# Shaping a minibinder against a winged helix-turn-helix transcriptional regulator

Target sequence: MDTMQKLSQERVEFAANMFKLLGHPLRLRIVELLDLQGEMTVTEIQTAVEEPQSTVSIYLNRMKTVGLLTSRREGNQSFYTLAEPKLRTLLDCLRGCPLDE

Starting binder sequence: SSEERRRRRLRRLLRVFRHLARAIVKILLEEFKEEGLEIDDEDKLVDIFASAGLEAIEEFVPEEDREEVKERLKRILRRQIEREAAQ

Here is the predicted structure of the unmutated complex.
Amino acid sequence: MDTMQKLSQERVEFAANMFKLLGHPLRLRIVELLDLQGEMTVTEIQTAVEEPQSTVSIYLNRMKTVGLLTSRREGNQSFYTLAEPKLRTLLDCLRGCPLDE
Amino acid sequence: SSEERRRRRLRRLLRVFRHLARAIVKILLEEFKEEGLEIDDEDKLVDIFASAGLEAIEEFVPEEDREEVKERLKRILRRQIEREAAQ
């Protein structure tokens, strides 16, 4: 029997997905871009990572499905952002020292 | 040599893993505390996180070393859990 409650299981799964970013440079790059810019369209992300739109769209959709990203539609554009505010704390730890230096 | 490059890449990835483990464990334990939850099965939690980490880096780890690397990831995670629990 799983000894964790359903809510904590969802948090554990999110955390496990964060560890998986270690092995996926493009996904990590996308997360870093969104952390810096806050919100980006698919086209803006595509240009920054220099990858085909179909490739970027597949990764963005997968990252949205697992809860790393969220999106909103405005007109004919989709805007992506980081889904959890605490993801920024993780990214600050990955980059080492905070901006106070 | 390619073996030295692989070892340097692995050391870097383990350092990144340690930073991730510290942040993730801190966030998770703070949320558990806020909701009155406790970690009932630390070994299971550690195994889930270490498995995810190993899967992410396994192409840089020779197959014969993967069990040892997973044990290193588990040790890193347990230390972070103990550290946060002591606060």

The site on this transcriptional regulator is largely helical and hydrophobic, with the target's Ala15, Phe19, Leu22, Leu90 and Leu94 in the middle and its Arg11 and Lys86 at one edge. The 87-residue binder meets it mainly with the first two of its three helices. All structures and outcomes here come from computer prediction, with no experimental confirmation.

## Along binder helix 1

Round 1 puts asparagine in place of Phe17, which rests on target Phe19 and Leu22, and valine in place of Leu37, which grazes target Ser8 and Arg11. The modelled interface improves greatly, making this the running best. The binder shifts: Asn17 keeps the contact with target Phe19 and hydrogen-bonds to the target's Gly23 backbone, while Val37 meets target Met4. That hydrogen bond may help anchor the new pose, though neither mutation is tested alone.

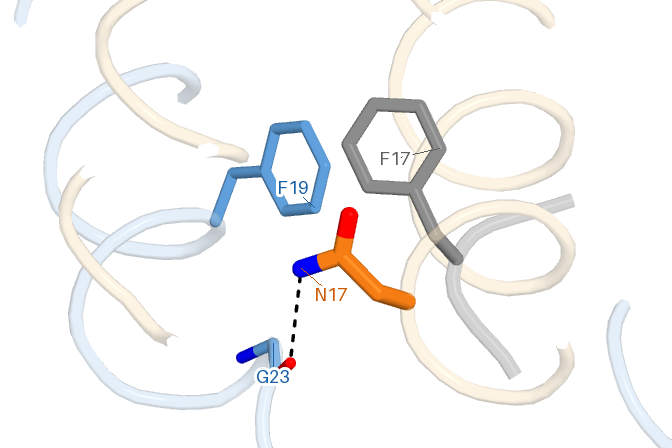
Asparagine in place of Phe17 near target Phe19 and Gly23, with the old binder laid onto the new pose (old side chain gray, new orange, target residues blue). Each close-up shows one of several predicted models, with close polar atoms joined by dashes; a bond that most other predictions lack is treated as absent in the text.

Round 2 tries isoleucine in place of Leu28, which touches target Arg11 and Val12, and valine in place of Ile57, which touches target His24. The pair comes out behind in the prediction. Ile28 keeps only Arg11 and Val57 loses His24, so both probably lack reach.

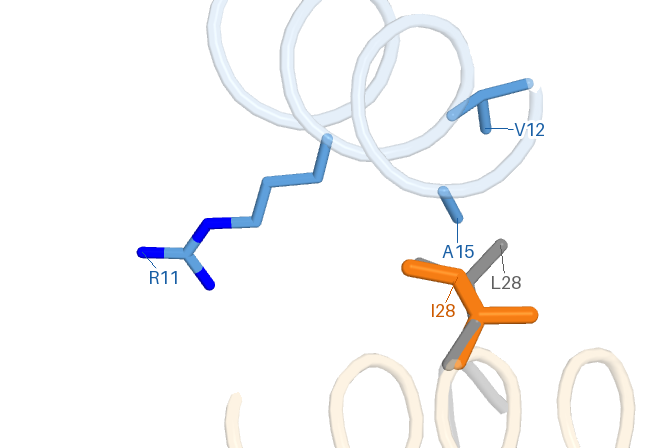
Isoleucine in place of Leu28, with target Arg11, Val12 and Ala15.

Round 3 brings phenylalanine in place of Val16, a neighbor of target Pro25, and aspartate in place of Glu35, which forms a salt bridge with target Arg11. This is predicted to bind better and becomes the running best. Phe16 spreads across target Gly23, His24, Pro25 and Leu28. Since Asp35 simply retains the salt bridge, the broad ring is the likelier contributor.

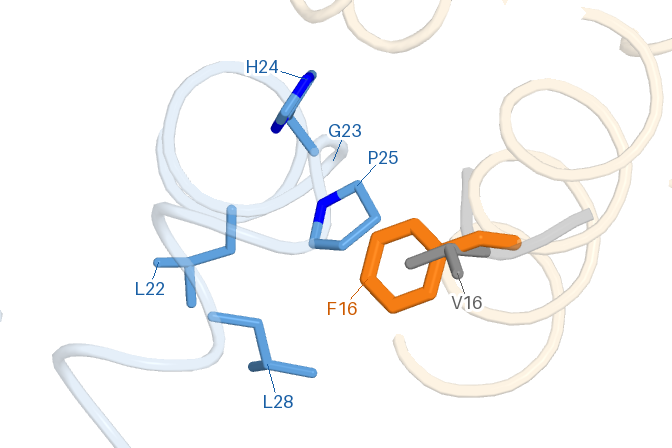
Phenylalanine in place of Val16, with target Gly23, His24, Pro25 and Leu28.

Round 4 has glutamate in place of His19, which lies against target Leu94, Cys97 and Leu99, and proline in place of Ala23, beside target Cys93 and Leu94. The modelled interface deteriorates. Glu19 finds no stable partner on this nonpolar patch. Pro23 adds target Leu90, but proline lacks a backbone NH and may strain the helix.

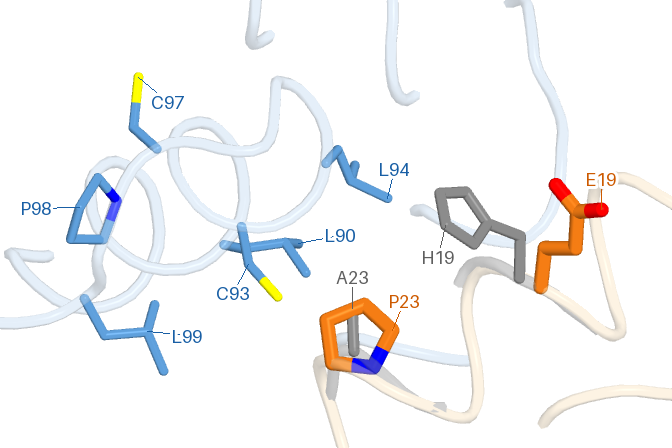
Proline in place of Ala23 and glutamate in place of His19, with target Leu90, Cys93, Leu94, Cys97 and Leu99.

Round 5 uses histidine in place of Phe16, on the target's Gly23–Leu28 patch, and alanine in place of Ile24, which contacts target Ala15, Met18, Phe19 and Leu90. The design falls far behind in the prediction. His16 keeps the patch and hydrogen-bonds to the target's Leu22 backbone, but Ala24 reaches only Phe19. A cavity at 24 is plausible, and histidine's polarity may also cost something.

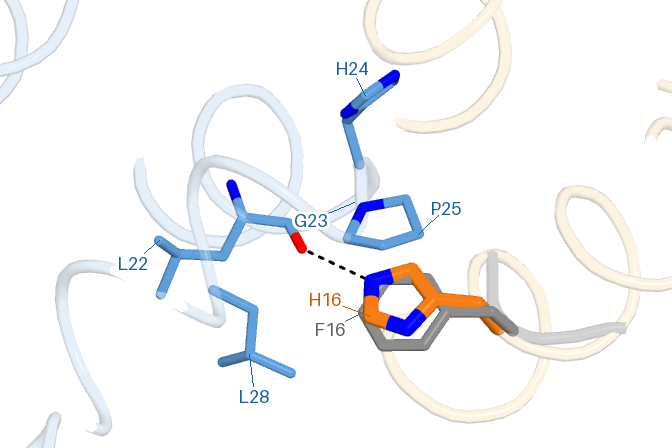
Histidine in place of Phe16, with target Leu22, Gly23, His24, Pro25 and Leu28.

Round 6 sets asparagine in place of Phe16, on that same patch, and tyrosine in place of Asp40, which hydrogen-bonds to target Gln5. The combination is predicted to be very damaging. Asn16 makes no lasting contact, Tyr40 only brushes Gln5, and binder Leu13 leaves target His24 and Pro25. The ring may be supporting its neighbors too.

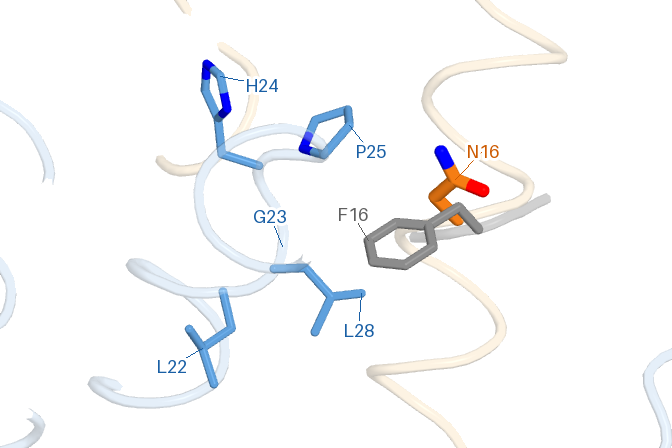
Asparagine in place of Phe16, with target Gly23, His24, Pro25 and Leu28.

Round 7 combines histidine in place of Leu13, which covers target His24 and Pro25, with isoleucine in place of Leu28, now against target Arg11, Val12 and Ala15. Predicted binding is much worse. His13 keeps only Pro25 and Ile28 only Arg11, suggesting poorer packing at both ends of the interface.

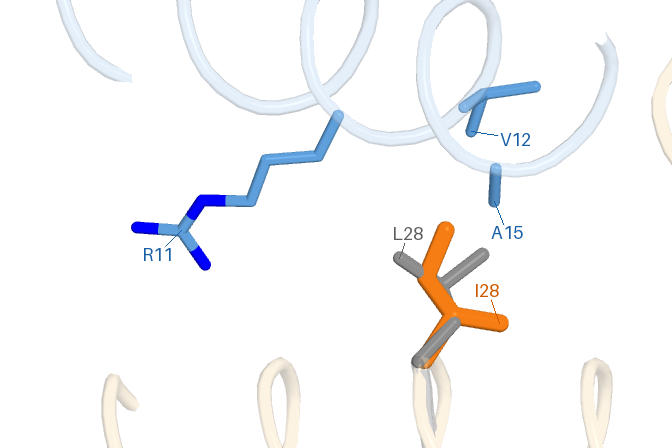
Isoleucine in place of Leu28, beside target Arg11, Val12 and Ala15.

## The hydrophobic center and its rim

Round 8 introduces methionine in place of Leu20, nestled among target Phe19, Leu22, Gly23, Leu90 and Leu94, and tryptophan in place of Glu55, a salt-bridge partner of target Lys20. The modelled interface deteriorates sharply. Met20 loses Gly23 and Leu90, while Trp55 touches target Lys20, Arg62 and Val66 but cannot pair charges. Either a looser fit or the lost salt bridge could be responsible.

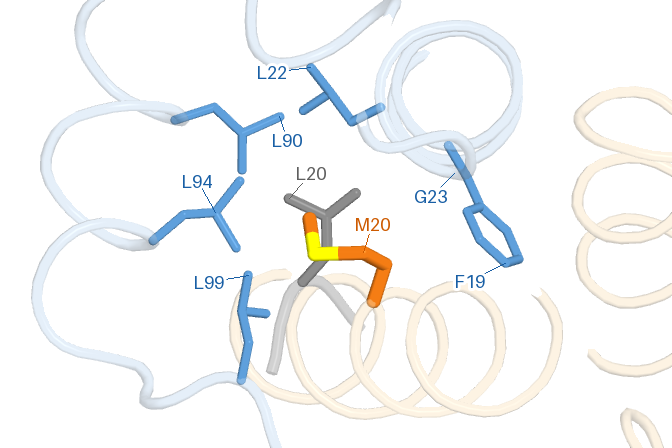
Methionine in place of Leu20, with target Phe19, Leu22, Gly23, Leu90 and Leu94.

Round 9 tests leucine in place of Phe32, which contacts target Ser8, Arg11 and Val12, and alanine in place of Glu84, which has no regular target partner. Both are predicted to be tolerated, and the running best stays. Leu32 only skims the target and Ala84 remains uninvolved, so the ring at 32 seems dispensable here.

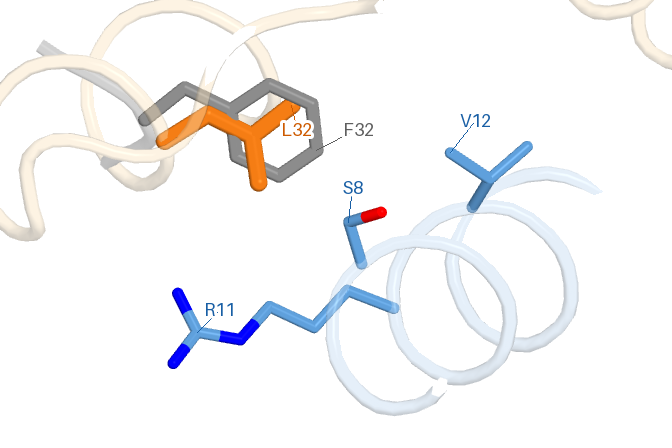
Leucine in place of Phe32, with target Ser8, Arg11 and Val12.

Round 10 puts leucine in place of Arg22, which grazes target Leu99, and asparagine in place of Asp35, paired with target Arg11. The prediction is essentially level, so neither is kept. Leu22 has no steady partner and Asn35 gives up the salt bridge. Binder Glu31 switches from target Lys86 to Arg11, perhaps compensating.

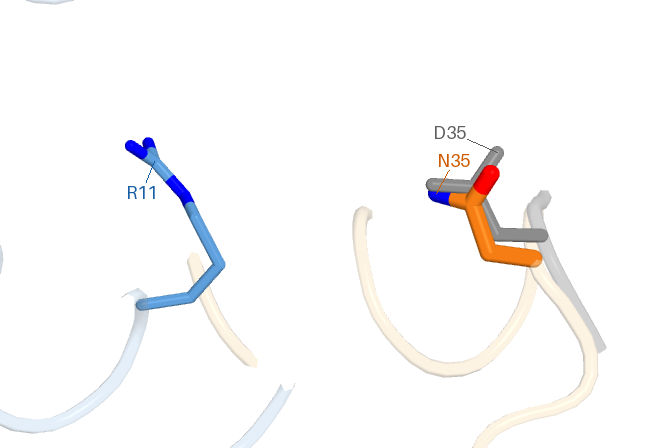
Asparagine in place of Asp35, with target Arg11.

Round 11 tries arginine in place of both His19, on target Leu94, Cys97 and Leu99, and Asp35, paired with target Arg11. The modelled interface is about as good, and the running best stands. Arg19 retains both leucines and hydrogen-bonds to the Leu94 backbone. Arg35 brings a like charge near Arg11, but binder Glu31 again moves over, which may soften the repulsion.

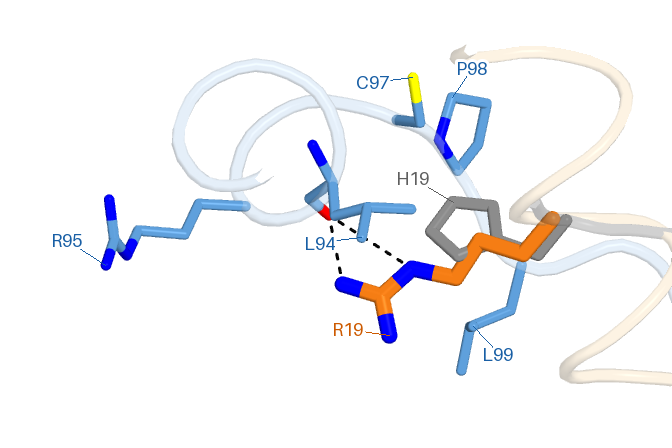
Arginine in place of His19, with target Leu94, Cys97 and Leu99.

## Binder helices 1 and 2 together

Round 12 has alanine in place of Leu13, on target His24 and Pro25, and serine in place of Gly53, only lightly touching target Phe19. This is predicted to bind worse. Ser53 changes little, whereas Ala13 loses its contacts and binder Leu20 leaves target Gly23 and Leu94. The shortened side chain is the likelier cause.

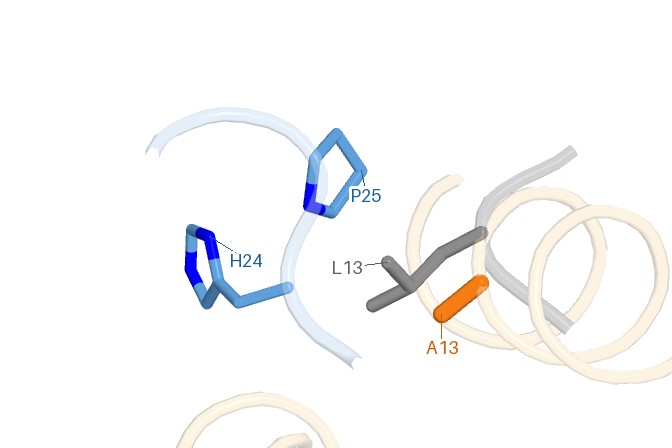
Alanine in place of Leu13, with target His24 and Pro25.

Round 13 uses phenylalanine in place of Leu45, against target Val12, and proline in place of Ala52, against target Ala16, Phe19 and Lys20. The design comes out behind in the prediction. Phe45 gains no new partner, and Pro52 keeps only Lys20, possibly because it distorts helix 2.

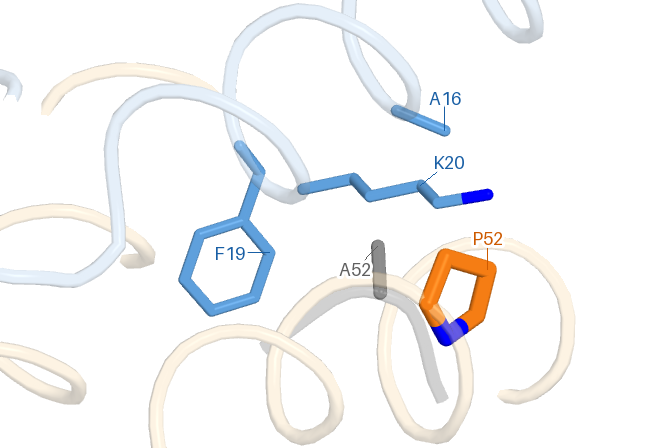
Proline in place of Ala52, with target Ala16, Phe19 and Lys20.

Round 14 places tyrosine at two positions: in place of Arg22, marginally near target Leu99, and of Phe49, on target Ala15 and Ala16. The pair is predicted to be damaging. Tyr22 has no stable contact, while Tyr49 keeps both alanines and hydrogen-bonds to the target's Val12 backbone. Binder Asp40 loses its bond to target Gln5, but the contacts offer no clear explanation.

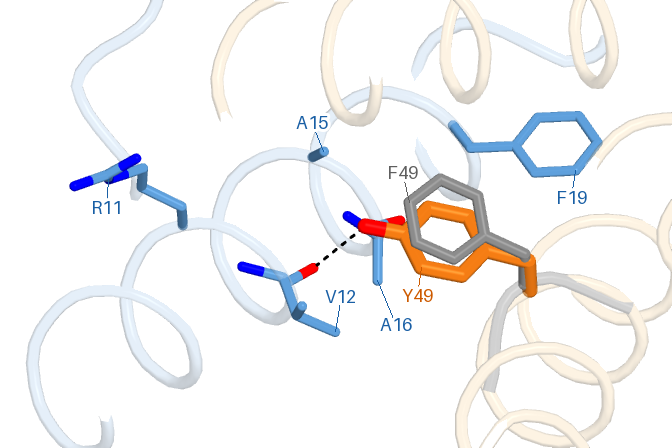
Tyrosine in place of Phe49, with target Val12, Ala15 and Ala16.

Round 15 brings asparagine in place of Phe16, on the target's Gly23–Leu28 patch, and arginine in place of Ile57, on target His24. The modelled interface deteriorates badly. Asn16 again disengages. Arg57 touches target Pro25 and hydrogen-bonds to the Gly23 backbone, but binder Asn17 loses its own bond there. Polar contacts appear to be a poor substitute for nonpolar cover.

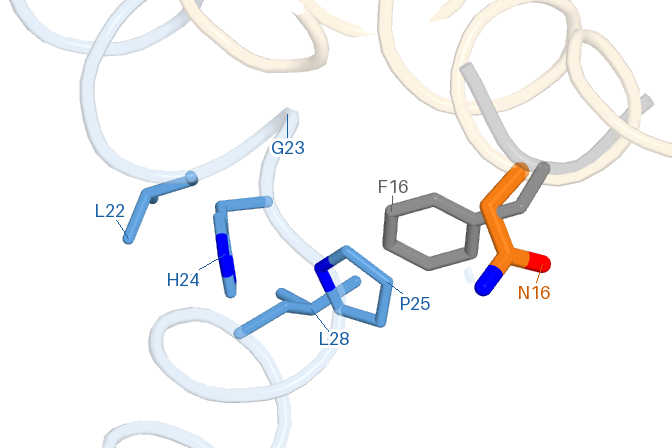
Asparagine in place of Phe16, facing target Gly23, His24, Pro25 and Leu28.

Round 16 combines alanine in place of Leu13, on target His24 and Pro25, with glycine in place of Ile24, amid target Ala15, Met18, Phe19 and Leu90. It lands far behind in the prediction. Both small residues scarcely reach the target. The drop exceeds that of round 12, which also had Ala13, hinting that glycine empties the center and loosens the helix.

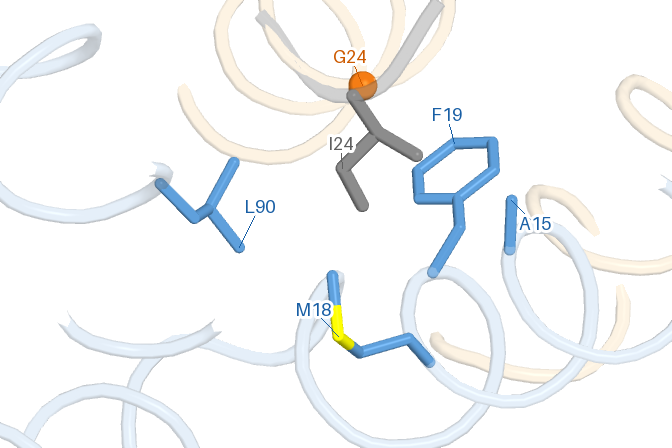
Glycine in place of Ile24, with target Ala15, Met18, Phe19 and Leu90.

## Around the target's Arg11 and Ala15

Round 17 tests phenylalanine in place of Leu28, on target Arg11, Val12 and Ala15, and leucine in place of Phe49, on target Ala15 and Ala16. The exchange is predicted to be advantageous and becomes the running best. Phe28 reaches target Phe14, Ala15, Met18 and Lys86, Leu49 keeps both alanines, and binder Glu31 now pairs with both target Arg11 and Lys86. The ring probably fills space that leucine and isoleucine miss, although the mutations may work together.

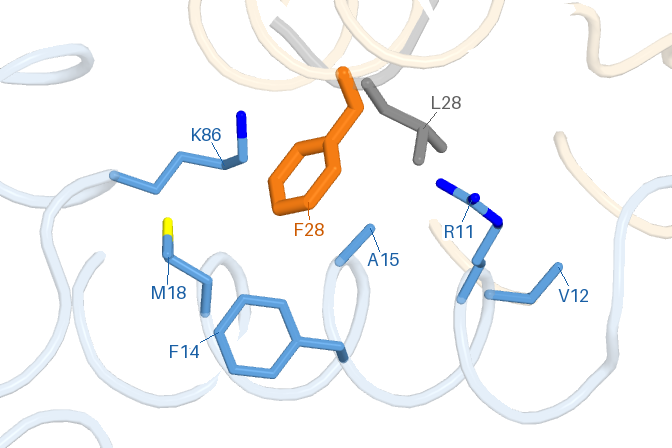
Phenylalanine in place of Leu28, with target Phe14, Ala15, Met18 and Lys86.

Round 18 puts tyrosine in place of both Arg22, now touching target Glu101, and Glu31, which bridges target Arg11 and Lys86. The result is predicted to bind much worse. Tyr22 loses contact. Tyr31 lies against target Arg11, Phe14 and Lys86 without salt bridges, and binder Phe28 leaves target Phe14, Met18 and Lys86, suggesting that the rings compete for space.

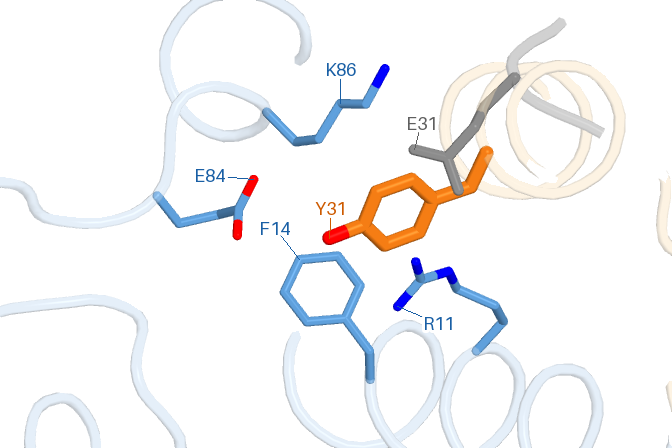
Tyrosine in place of Glu31, with target Arg11, Phe14 and Lys86.

Round 19 tries proline in place of Gly36, whose backbone hydrogen-bonds to that of target Gln5, and serine in place of Leu49, on target Ala15 and Ala16. The design comes out far behind in the prediction. No reliable binding arrangement emerges, so there are no contacts to read. Proline may disrupt the loop, and serine may leave a polar gap.

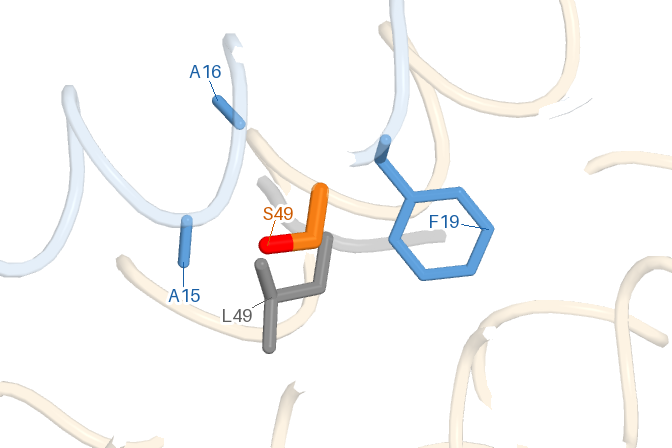
Serine in place of Leu49, with target Ala15, Ala16 and Phe19.

## What this target wants

The overall best is the round 17 design, far ahead of the start in the prediction. It carries Phe16, Asn17, Phe28, Asp35, Val37 and Leu49.

Final sequence: SSEERRRRRLRRLLRFNRHLARAIVKIFLEEFKEDGVEIDDEDKLVDILASAGLEAIEEFVPEEDREEVKERLKRILRRQIEREAAQ

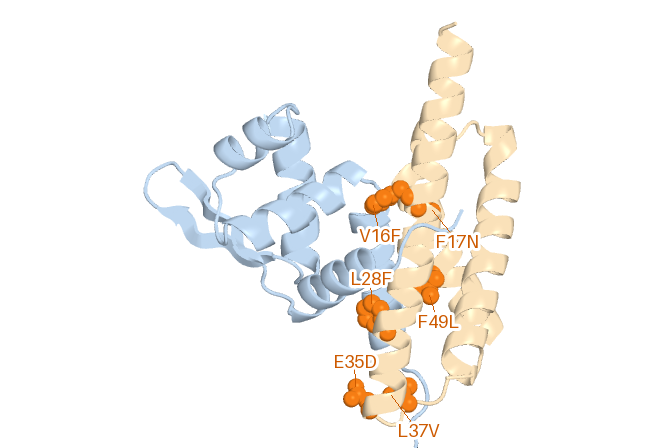
The final complex, with the target pale blue, the binder pale orange and side chains that differ from the start as orange spheres.

Mutations always come in pairs here, so single-position lessons are inferences. The predictions favor a hydrophobic face on binder helix 1: Leu13 and Phe16 over target His24 and Pro25, Leu20 and Ile24 around target Phe19, and Phe28 against target Phe14 and Met18. Helix 2 supports it with nonpolar Leu49, Ala52 and Ile57.

Polar residues are favored where they have specific partners, such as binder Asn17 at the target's Gly23 backbone and binder Glu31 between target Arg11 and Lys86. Binder positions 32 and 35 look forgiving, at least before round 17, and position 19 accepts histidine or arginine.

The predictions disfavor small or polar replacements at binder positions 13, 16, 24, 49 and 57, glutamate at 19, isoleucine at 28, tyrosine at 31, and proline in the contacting helices or at 36.